Mutations in a minibinder against a Mammaliicoccus GrpB family protein

The target is a GrpB family protein from Mammaliicoccus. Its site combines strands bearing aromatic, aliphatic and charged side chains with several loops, including the N-terminal segment.

Target sequence: MEVRLSDFDKDWRNMYLEECKIIKSILEDEVISFEHFGSTSIEGMKAKPVIDMMVIVKNIEKIDLFNDEFLSKGYDLAGEWGIKGRRLIRKGGINRTHHIHIYEQSNPER

Starting binder, 64 residues: QRFSKKLIKSMAPLYVEDIEQPYKGDPEIERIGREFKKKVKENPEKLQELKYEFYEKVEKHLNQ

Computed backbone of the complex, before any changes:
């Protein structure tokens, strides 16, 4: 496999925005906001094309109620991944496309 | 918008897993990944610079 860095990719911003729509359709009123971060949020920066995004929600424990719906849409559920109060979900399998970090608004670990 | 050091440090293992998953068992990729995680733990503010270095080393290894 060849590891490649993109100089600039407007597709990364679009991938982020499309993912926001999907996550909003699942979590609905639990979502407070979305944030695109990491190297793919910076215009012109070279990076492997994995979208890092943050989803701020009202009640993190309620997010667990949506696990089956996330699984049915192809997400991998990685739990807290070492940060208390985070839910980390991922998309793409062996060809990872998104890391989605879900936090309650008040969580100081974000 | 500053992110916590704990969040930043957690991202290095995620990036390593993304690369190691298709090359499971490659000891050089595992070594490069360990080095990257250590460097980010020591200097989390350099995450993006160290990420480029990590990807470059992996690419160089795979193109041998």
């Amino acid at each position: 496999m060849e590891v490649r860095l993109s100089d600039f990719d407007k597709d990364w911003r679009n991938m982020y925005l499309e993912e926001c729509k999907i996550i909003k359709s699942i979590l609905e009123d639990e979502v407070i906001s979305f944030e695109h971060f990491g190297s793919t949020s910076i215009e012109g920066m070279k990076a492997k094309p994995v979208i890092d995004m943050m989803v701020i929600v009202k009640n993190i424990e309620k997010i667990d109620l949506f696990n089956d719906e996330f699984l049915s849409k192809g997400y991998d559920l990685a739990g807290e991944w070492g940060i208390k109060g985070r839910r980390l979900i991922r998309k793409g399998g062996i060809n990872r496309t998104h890391h989605i970090h879900i936090y309650e608004q008040s969580n100081p670990e974000r | 918008q500053r992110f916590s050091k704990k969040l930043i440090k957690s991202m290095a293992p995620l990036y390593v897993e993304d690369i190691e998953q298709p090359y499971k068992g490659d000891p050089e990729i595992e070594r490069i990944g360990r080095e990257f995680k250590k460097k980010v733990k020591e200097n989390p503010e350099k995450l993006q610079e160290l990420k480029y270095e990590f990807y470059e080393k992996v690419e160089k290894h795979l193109n041998q």

The binder meets the site mainly through its N-terminal loop, helix 1 and helix 3. All structures and binding outcomes here are computational predictions rather than measurements. Each variant is made from and compared with the working design, the best binder up to that point.

The helix 1 mutation E17D seems to help predicted binding. Binder E17 forms a salt bridge with target R90, and the shorter aspartate keeps it while also resting against target W81. Binder L14 gains contact with target H99, while binder Q21 and P22 lose their packing against target I94. The shorter acid may let this stretch of helix sit more snugly. E17D is carried forward.

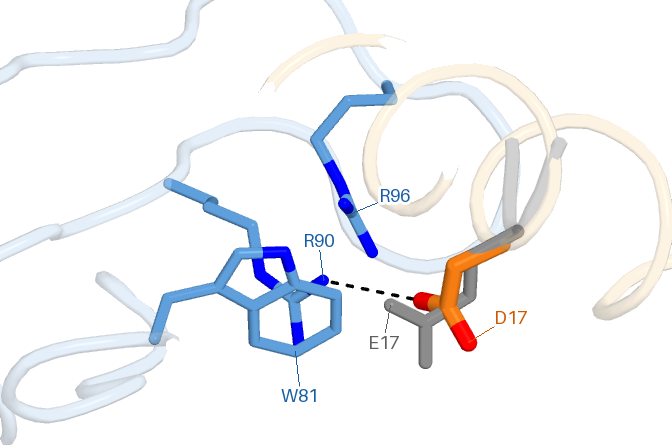
E17D beside target W81, R90 and R96, with the old side chain gray, the new one orange and target residues blue. Here and below, any dashes link polar atoms that lie close in one sampled model; some don't hold up in repeat predictions, and the text doesn't count them.

For Q21K, farther along helix 1, the predicted outcome is a large loss of target engagement. The glutamine has no consistent target partner, yet the variant has no reliable bound pose. The mutation adds positive charge, but the contacts do not explain the loss.

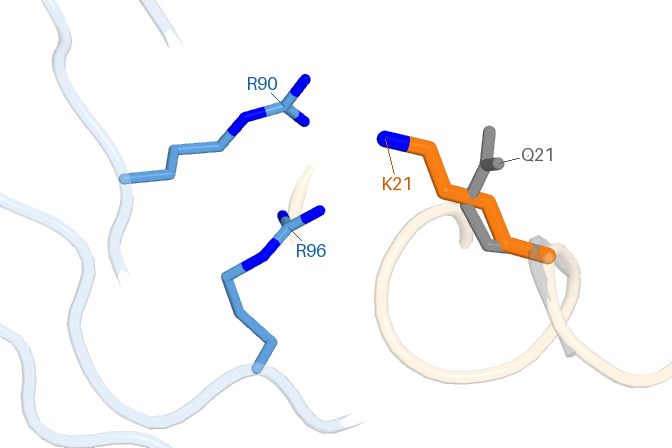
Q21K overlaid on the earlier pose, near target R90 and R96.

With E59I in helix 3, the binder is predicted to bind far more loosely than the working design. The glutamate only grazes target K46, and the variant cannot be placed with confidence. A branched hydrocarbon may suit this polar spot poorly, though so faint a contact is thin evidence.

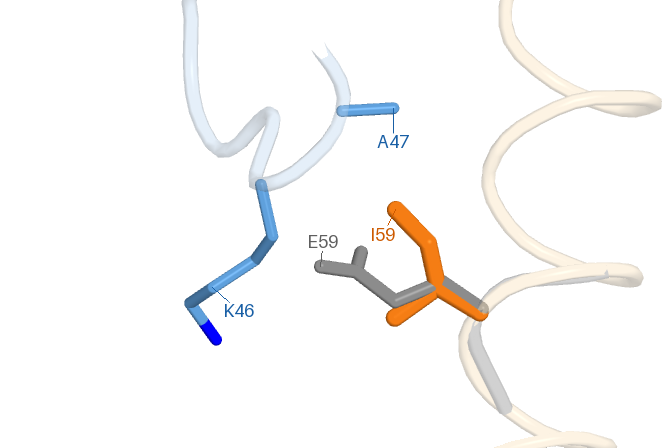
E59I overlaid on the earlier pose, near target K46 and A47.

Y52F, also in helix 3, renders the binder far less potent in predicted binding. In the working design the tyrosine merely brushes target E43, yet removing its hydroxyl leaves no dependable pose. That contact does not account for so large an effect.

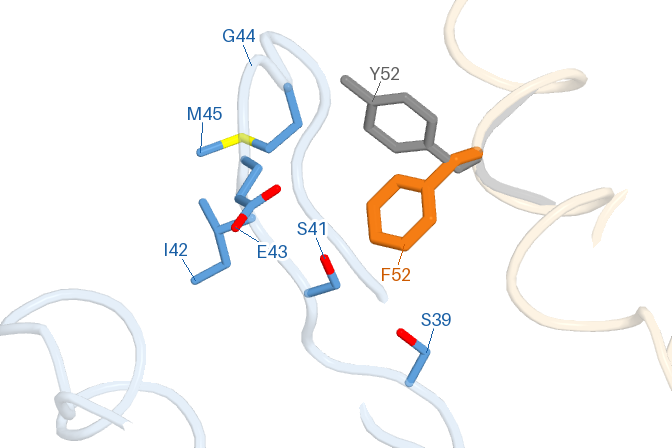
Y52F overlaid on the earlier pose, near target S39, E43 and M45.

L14A, in helix 1, seems to hurt predicted binding severely. The leucine nestles against target W81, L88 and H99, whereas the variant's placement is uncertain. Alanine favors a helix, but its methyl group is probably too small to cover this largely nonpolar patch.

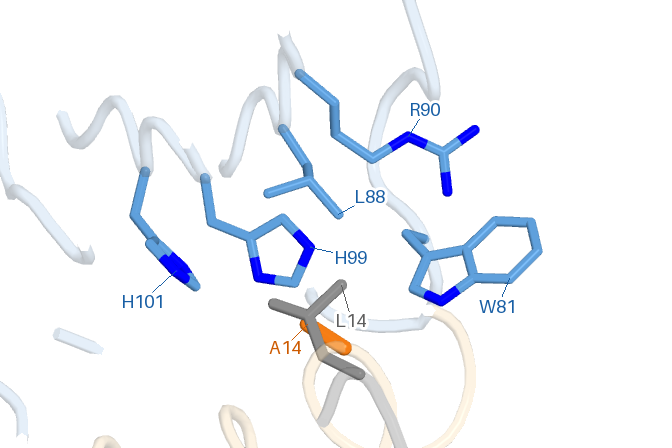
L14A with target W81, L88 and H99.

The computed outcome of L14Q, at the same position, is a large loss of engagement. No reliable pose replaces the leucine's packing with target W81, L88 and H99. Glutamine offers comparable bulk but ends in a polar amide, suggesting that the patch needs hydrophobic character as well as volume.

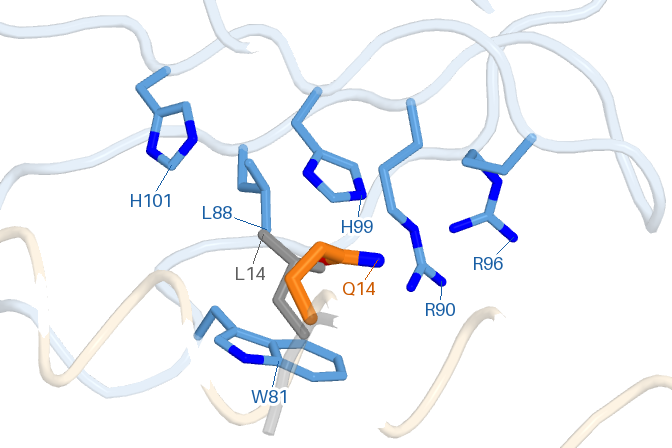
L14Q overlaid on the earlier pose, near target W81, L88 and H99.

Combining R2H in the N-terminal loop with K6R and L7Q in helix 1 gives a binder predicted to be far looser. Binder R2 lightly touches target E35 and R110, while binder K6 and L7 both lie against target I83. The variant has no dependable pose. Making position 7 polar could spoil a hydrophobic contact, but the three effects cannot be separated.

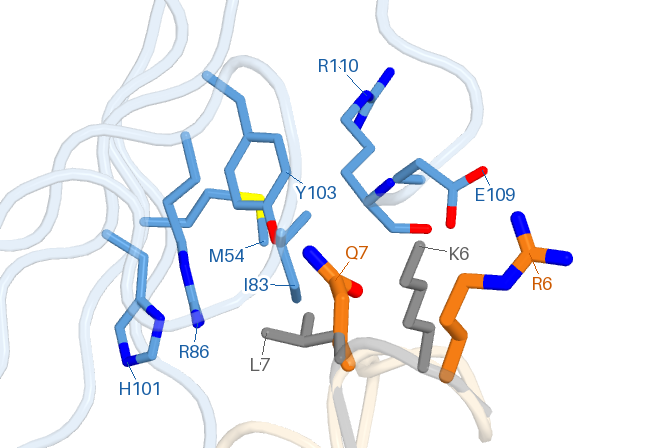
L7Q and K6R overlaid on the earlier pose, near target I83, E109 and R110.

S4D, in the N-terminal loop, is predicted to make the binder much less potent at binding. The serine sits against target E109 and hydrogen bonds to its backbone, while its own backbone bonds to that of target R110. The variant cannot be placed reliably. Aspartate lacks serine's hydroxyl donor and brings negative charge toward a glutamate, either of which could disrupt this pairing of loops.

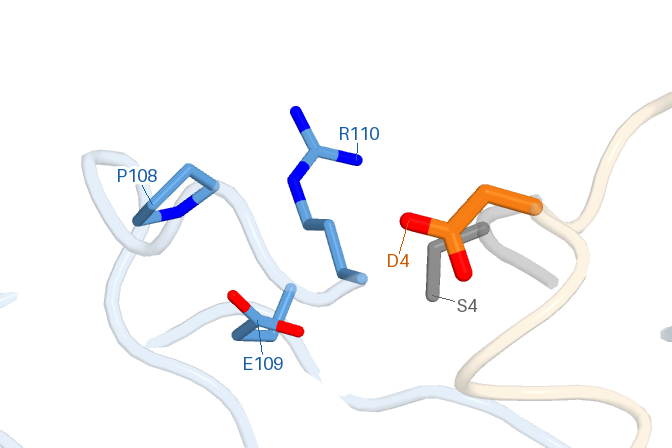
S4D overlaid on the earlier pose, near target P108, E109 and R110.

The helix 1 mutation Y15F appears to harm modelled binding greatly. The tyrosine contacts target D52 and H99 and hydrogen bonds to that aspartate, whereas the variant finds no convincing pose. Phenylalanine keeps the ring but lacks the hydroxyl, probably depriving the target carboxylate of an important partner.

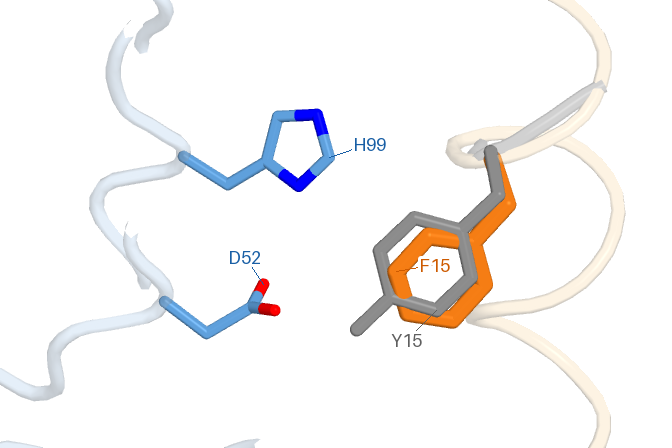
Y15F overlaid on the earlier pose, near target D52 and H99.

For L14E and D17N in helix 1 together with E59Q in helix 3, the predicted result is a large loss of engagement. The mutations put a charge where leucine meets target W81, L88 and H99, neutralize the partner of target R90, and alter a marginal contact with target K46. No reliable pose results. Either helix 1 change is a plausible cause, but neither is isolated.

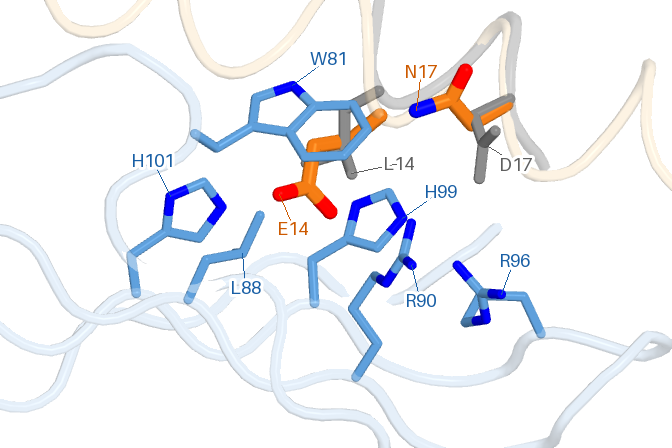
L14E and D17N overlaid on the earlier pose, near target W81, L88, R90 and H99.

With L14K in helix 1 plus Q48E and Y52F in helix 3, binding is expected to be far looser. Lysine brings charge to the leucine's nonpolar patch, and glutamate replaces a glutamine that lies against target G38 and S39 and hydrogen bonds to the latter's backbone. The new placement is uncertain. Y52F already causes a large loss alone, so the other mutations' contributions are unknown. The working design still carries only E17D.

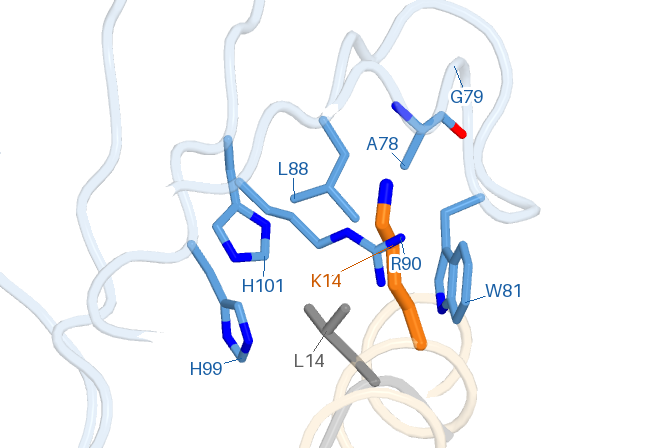
L14K overlaid on the earlier pose, near target W81, L88, R90 and H99.

P22Q, at the end of helix 1, renders the binder more potent in predicted binding. The proline only skims target I94, whereas glutamine packs against it and hydrogen bonds to target N95. A longer side chain with an amide tip seems better able to reach this target loop. P22Q joins E17D in the working design.

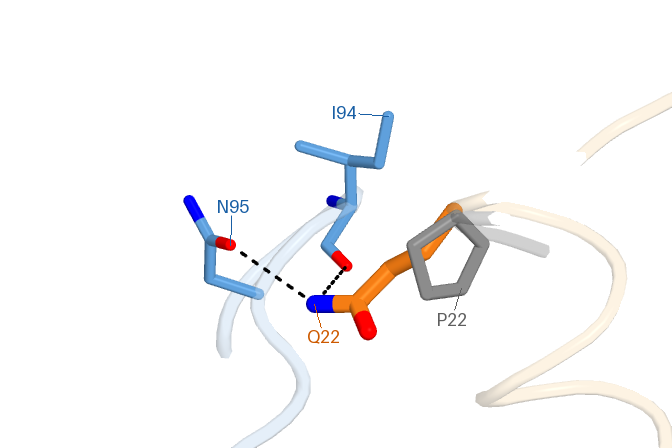
P22Q with target I94 and N95.

Q48R, in helix 3, seems to hurt predicted binding badly. The glutamine fits against target G38, S39 and M45 and hydrogen bonds to the S39 backbone, while the arginine variant has no trustworthy pose. The longer, charged side chain may not fit so close to the target's main chain.

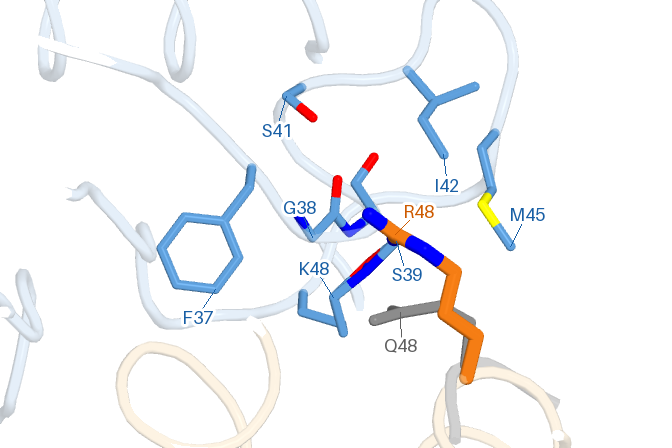
Q48R overlaid on the earlier pose, near target G38, S39 and M45.

The computed outcome of K51W, a turn farther along helix 3, is a loss of engagement. The lysine makes glancing contacts with target S39, V50 and D52, and tryptophan instead leans on target K48. That packing may not compensate for removing a flexible, positive side chain near a hydroxyl and a carboxylate.

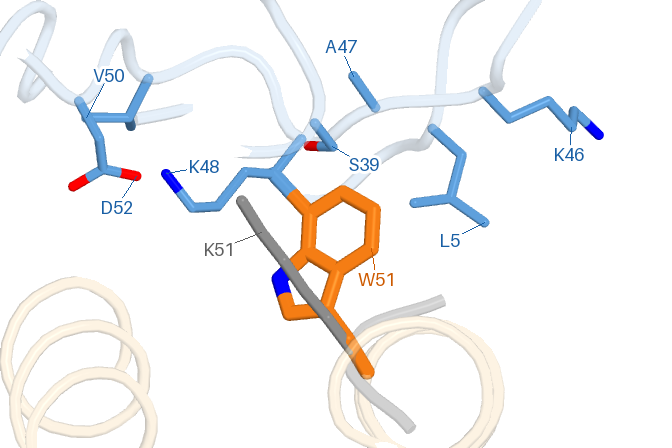
K51W with target S39, K48, V50 and D52.

A variant carrying L14P and Y15F in helix 1 and K46N in a binder loop is predicted to be a far looser binder. Binder K46 has no steady partner, but the other mutations remove the leucine facing target W81, L88 and H99 and the hydroxyl bonded to target D52. No reliable pose emerges. Proline may also distort the helix, although Y15F alone suffices for a large loss in the earlier design.

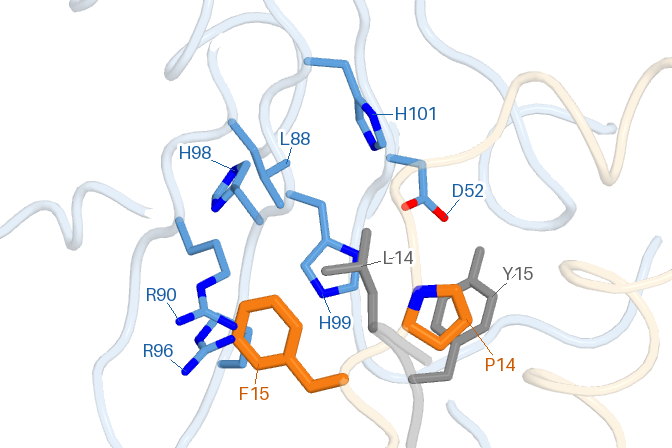
Y15F and L14P overlaid on the earlier pose, near target D52, L88 and H99.

D18S, in helix 1, is predicted to leave the binder less potent at binding. The aspartate forms a salt bridge with target R96 and a hydrogen bond with target H99. The variant adopts a different pose, with serine against target F37, suggesting that the carboxylate helps fix the helix's position.

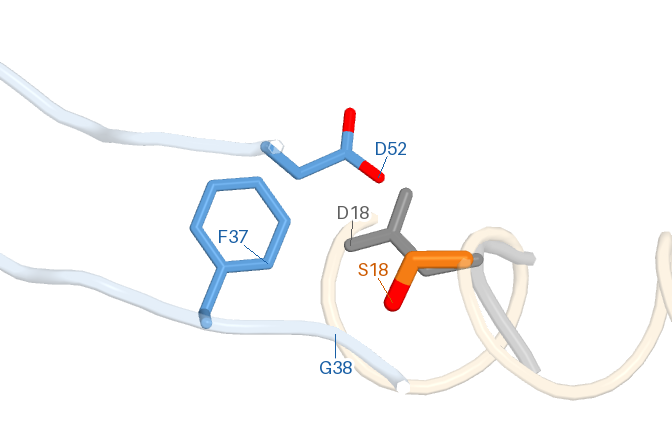
D18S with target F37, G38 and D52, the old binder overlaid on the new pose.

L7I, early in helix 1, appears to damage modelled binding severely. The leucine now touches target I83, H101 and R110, and the isoleucine variant cannot be placed with confidence. Both residues are hydrophobic and equal in size, so branching nearer the backbone may impair the fit or the helix itself.

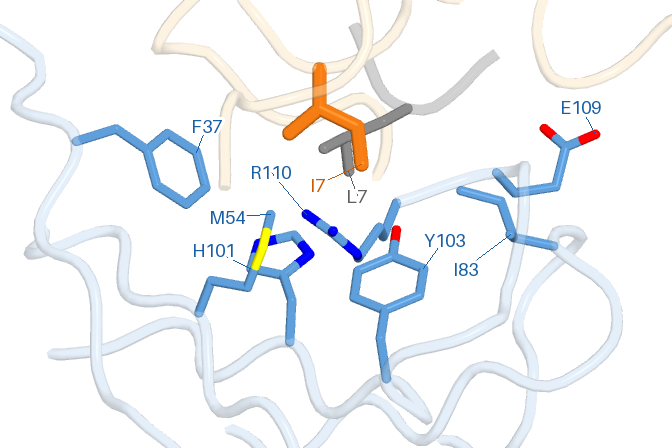
L7I with target I83, H101 and R110.

For P13M and Q21K in helix 1 together with E59N in helix 3, the predicted outcome is improved engagement. Methionine packs against target W81, which proline only grazes. Asparagine turns a faint contact with target V3 into packing with target E2 and V3 and a hydrogen bond to the V3 backbone. Position 21 exchanges a light touch on target I94 for a positive charge near target R90, presumably unfavorable. Elsewhere, binder N63 gains a hydrogen bond to target E2, while binder K6 and M11 lose packing with target I83 and D52, respectively.

The new contacts plausibly outweigh the costs, but no single mutation can be credited. The large loss with Q21K alone evidently depends on the surrounding sequence. All three mutations are carried forward.

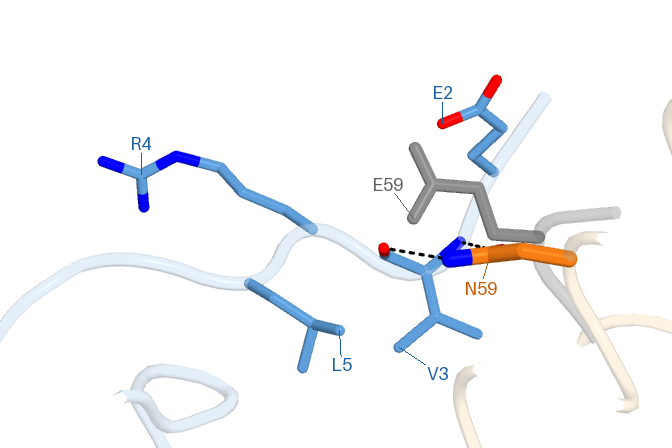
E59N with target E2, V3, R4 and L5.

F3I in the N-terminal loop, I19Y in helix 1 and Y23L in the following loop together render the binder far less potent in predicted binding. Binder F3 rests on target F37 and M54, binder I19 on target V3 and K48, and binder Y23 on target M1, whose backbone it hydrogen bonds. The variant has no dependable pose. Lost aromatic packing, crowding at position 19 or the missing hydroxyl at position 23 could each contribute.

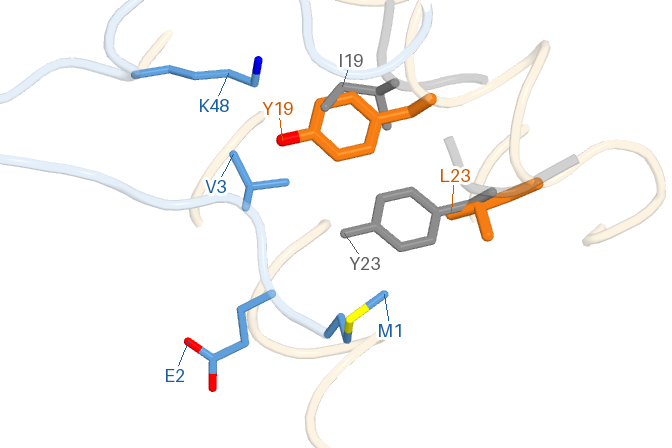
I19Y and Y23L overlaid on the earlier pose, near target M1, V3 and K48.

The best design overall carries P13M, E17D, Q21K, P22Q and E59N. It is predicted to bind far better than the starting design, and its interface is modelled with confidence.

Final binder: QRFSKKLIKSMAMLYVDDIEKQYKGDPEIERIGREFKKKVKENPEKLQELKYEFYEKVNKHLNQ

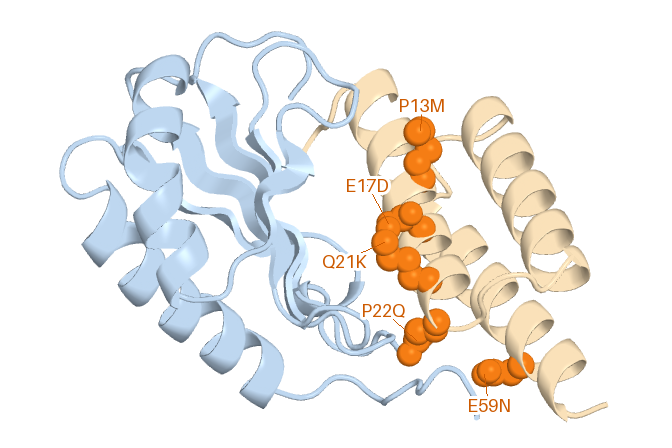
The final complex, with the target pale blue, the binder pale orange and side chains that differ from the start as orange spheres.

The predictions favor a helix 1 that combines closely fitted hydrophobic residues with specific polar partners. Binder position 14 prefers leucine against target W81, L88 and H99, and position 7 prefers leucine against target I83, H101 and R110. Binder Y15 supplies a hydroxyl for target D52, and binder D17 and D18 supply short acids for target R90 and R96. Methionine at binder position 13 adds packing with target W81, though its separate value is untested. Glutamine is favored over proline at position 22, although its contacts with target I94 and N95 do not persist in the final model.

Outside that helix, the favored binder keeps S4 against the backbone of target E109 and R110, F3 against target F37 and M54, and Y23 against target M1. Its helix 3 places Q48 and K51 at target S39 and tyrosines at positions 52 and 55 against target L5, while the amides of binder N59 and N63 reach the target's N-terminal segment. The predictions argue against small or polar residues at binder position 14, isoleucine at 7 or 59, aspartate at 4, serine at 18, arginine at 48, tryptophan at 51, and removal of the tyrosine hydroxyl at 15 or 52.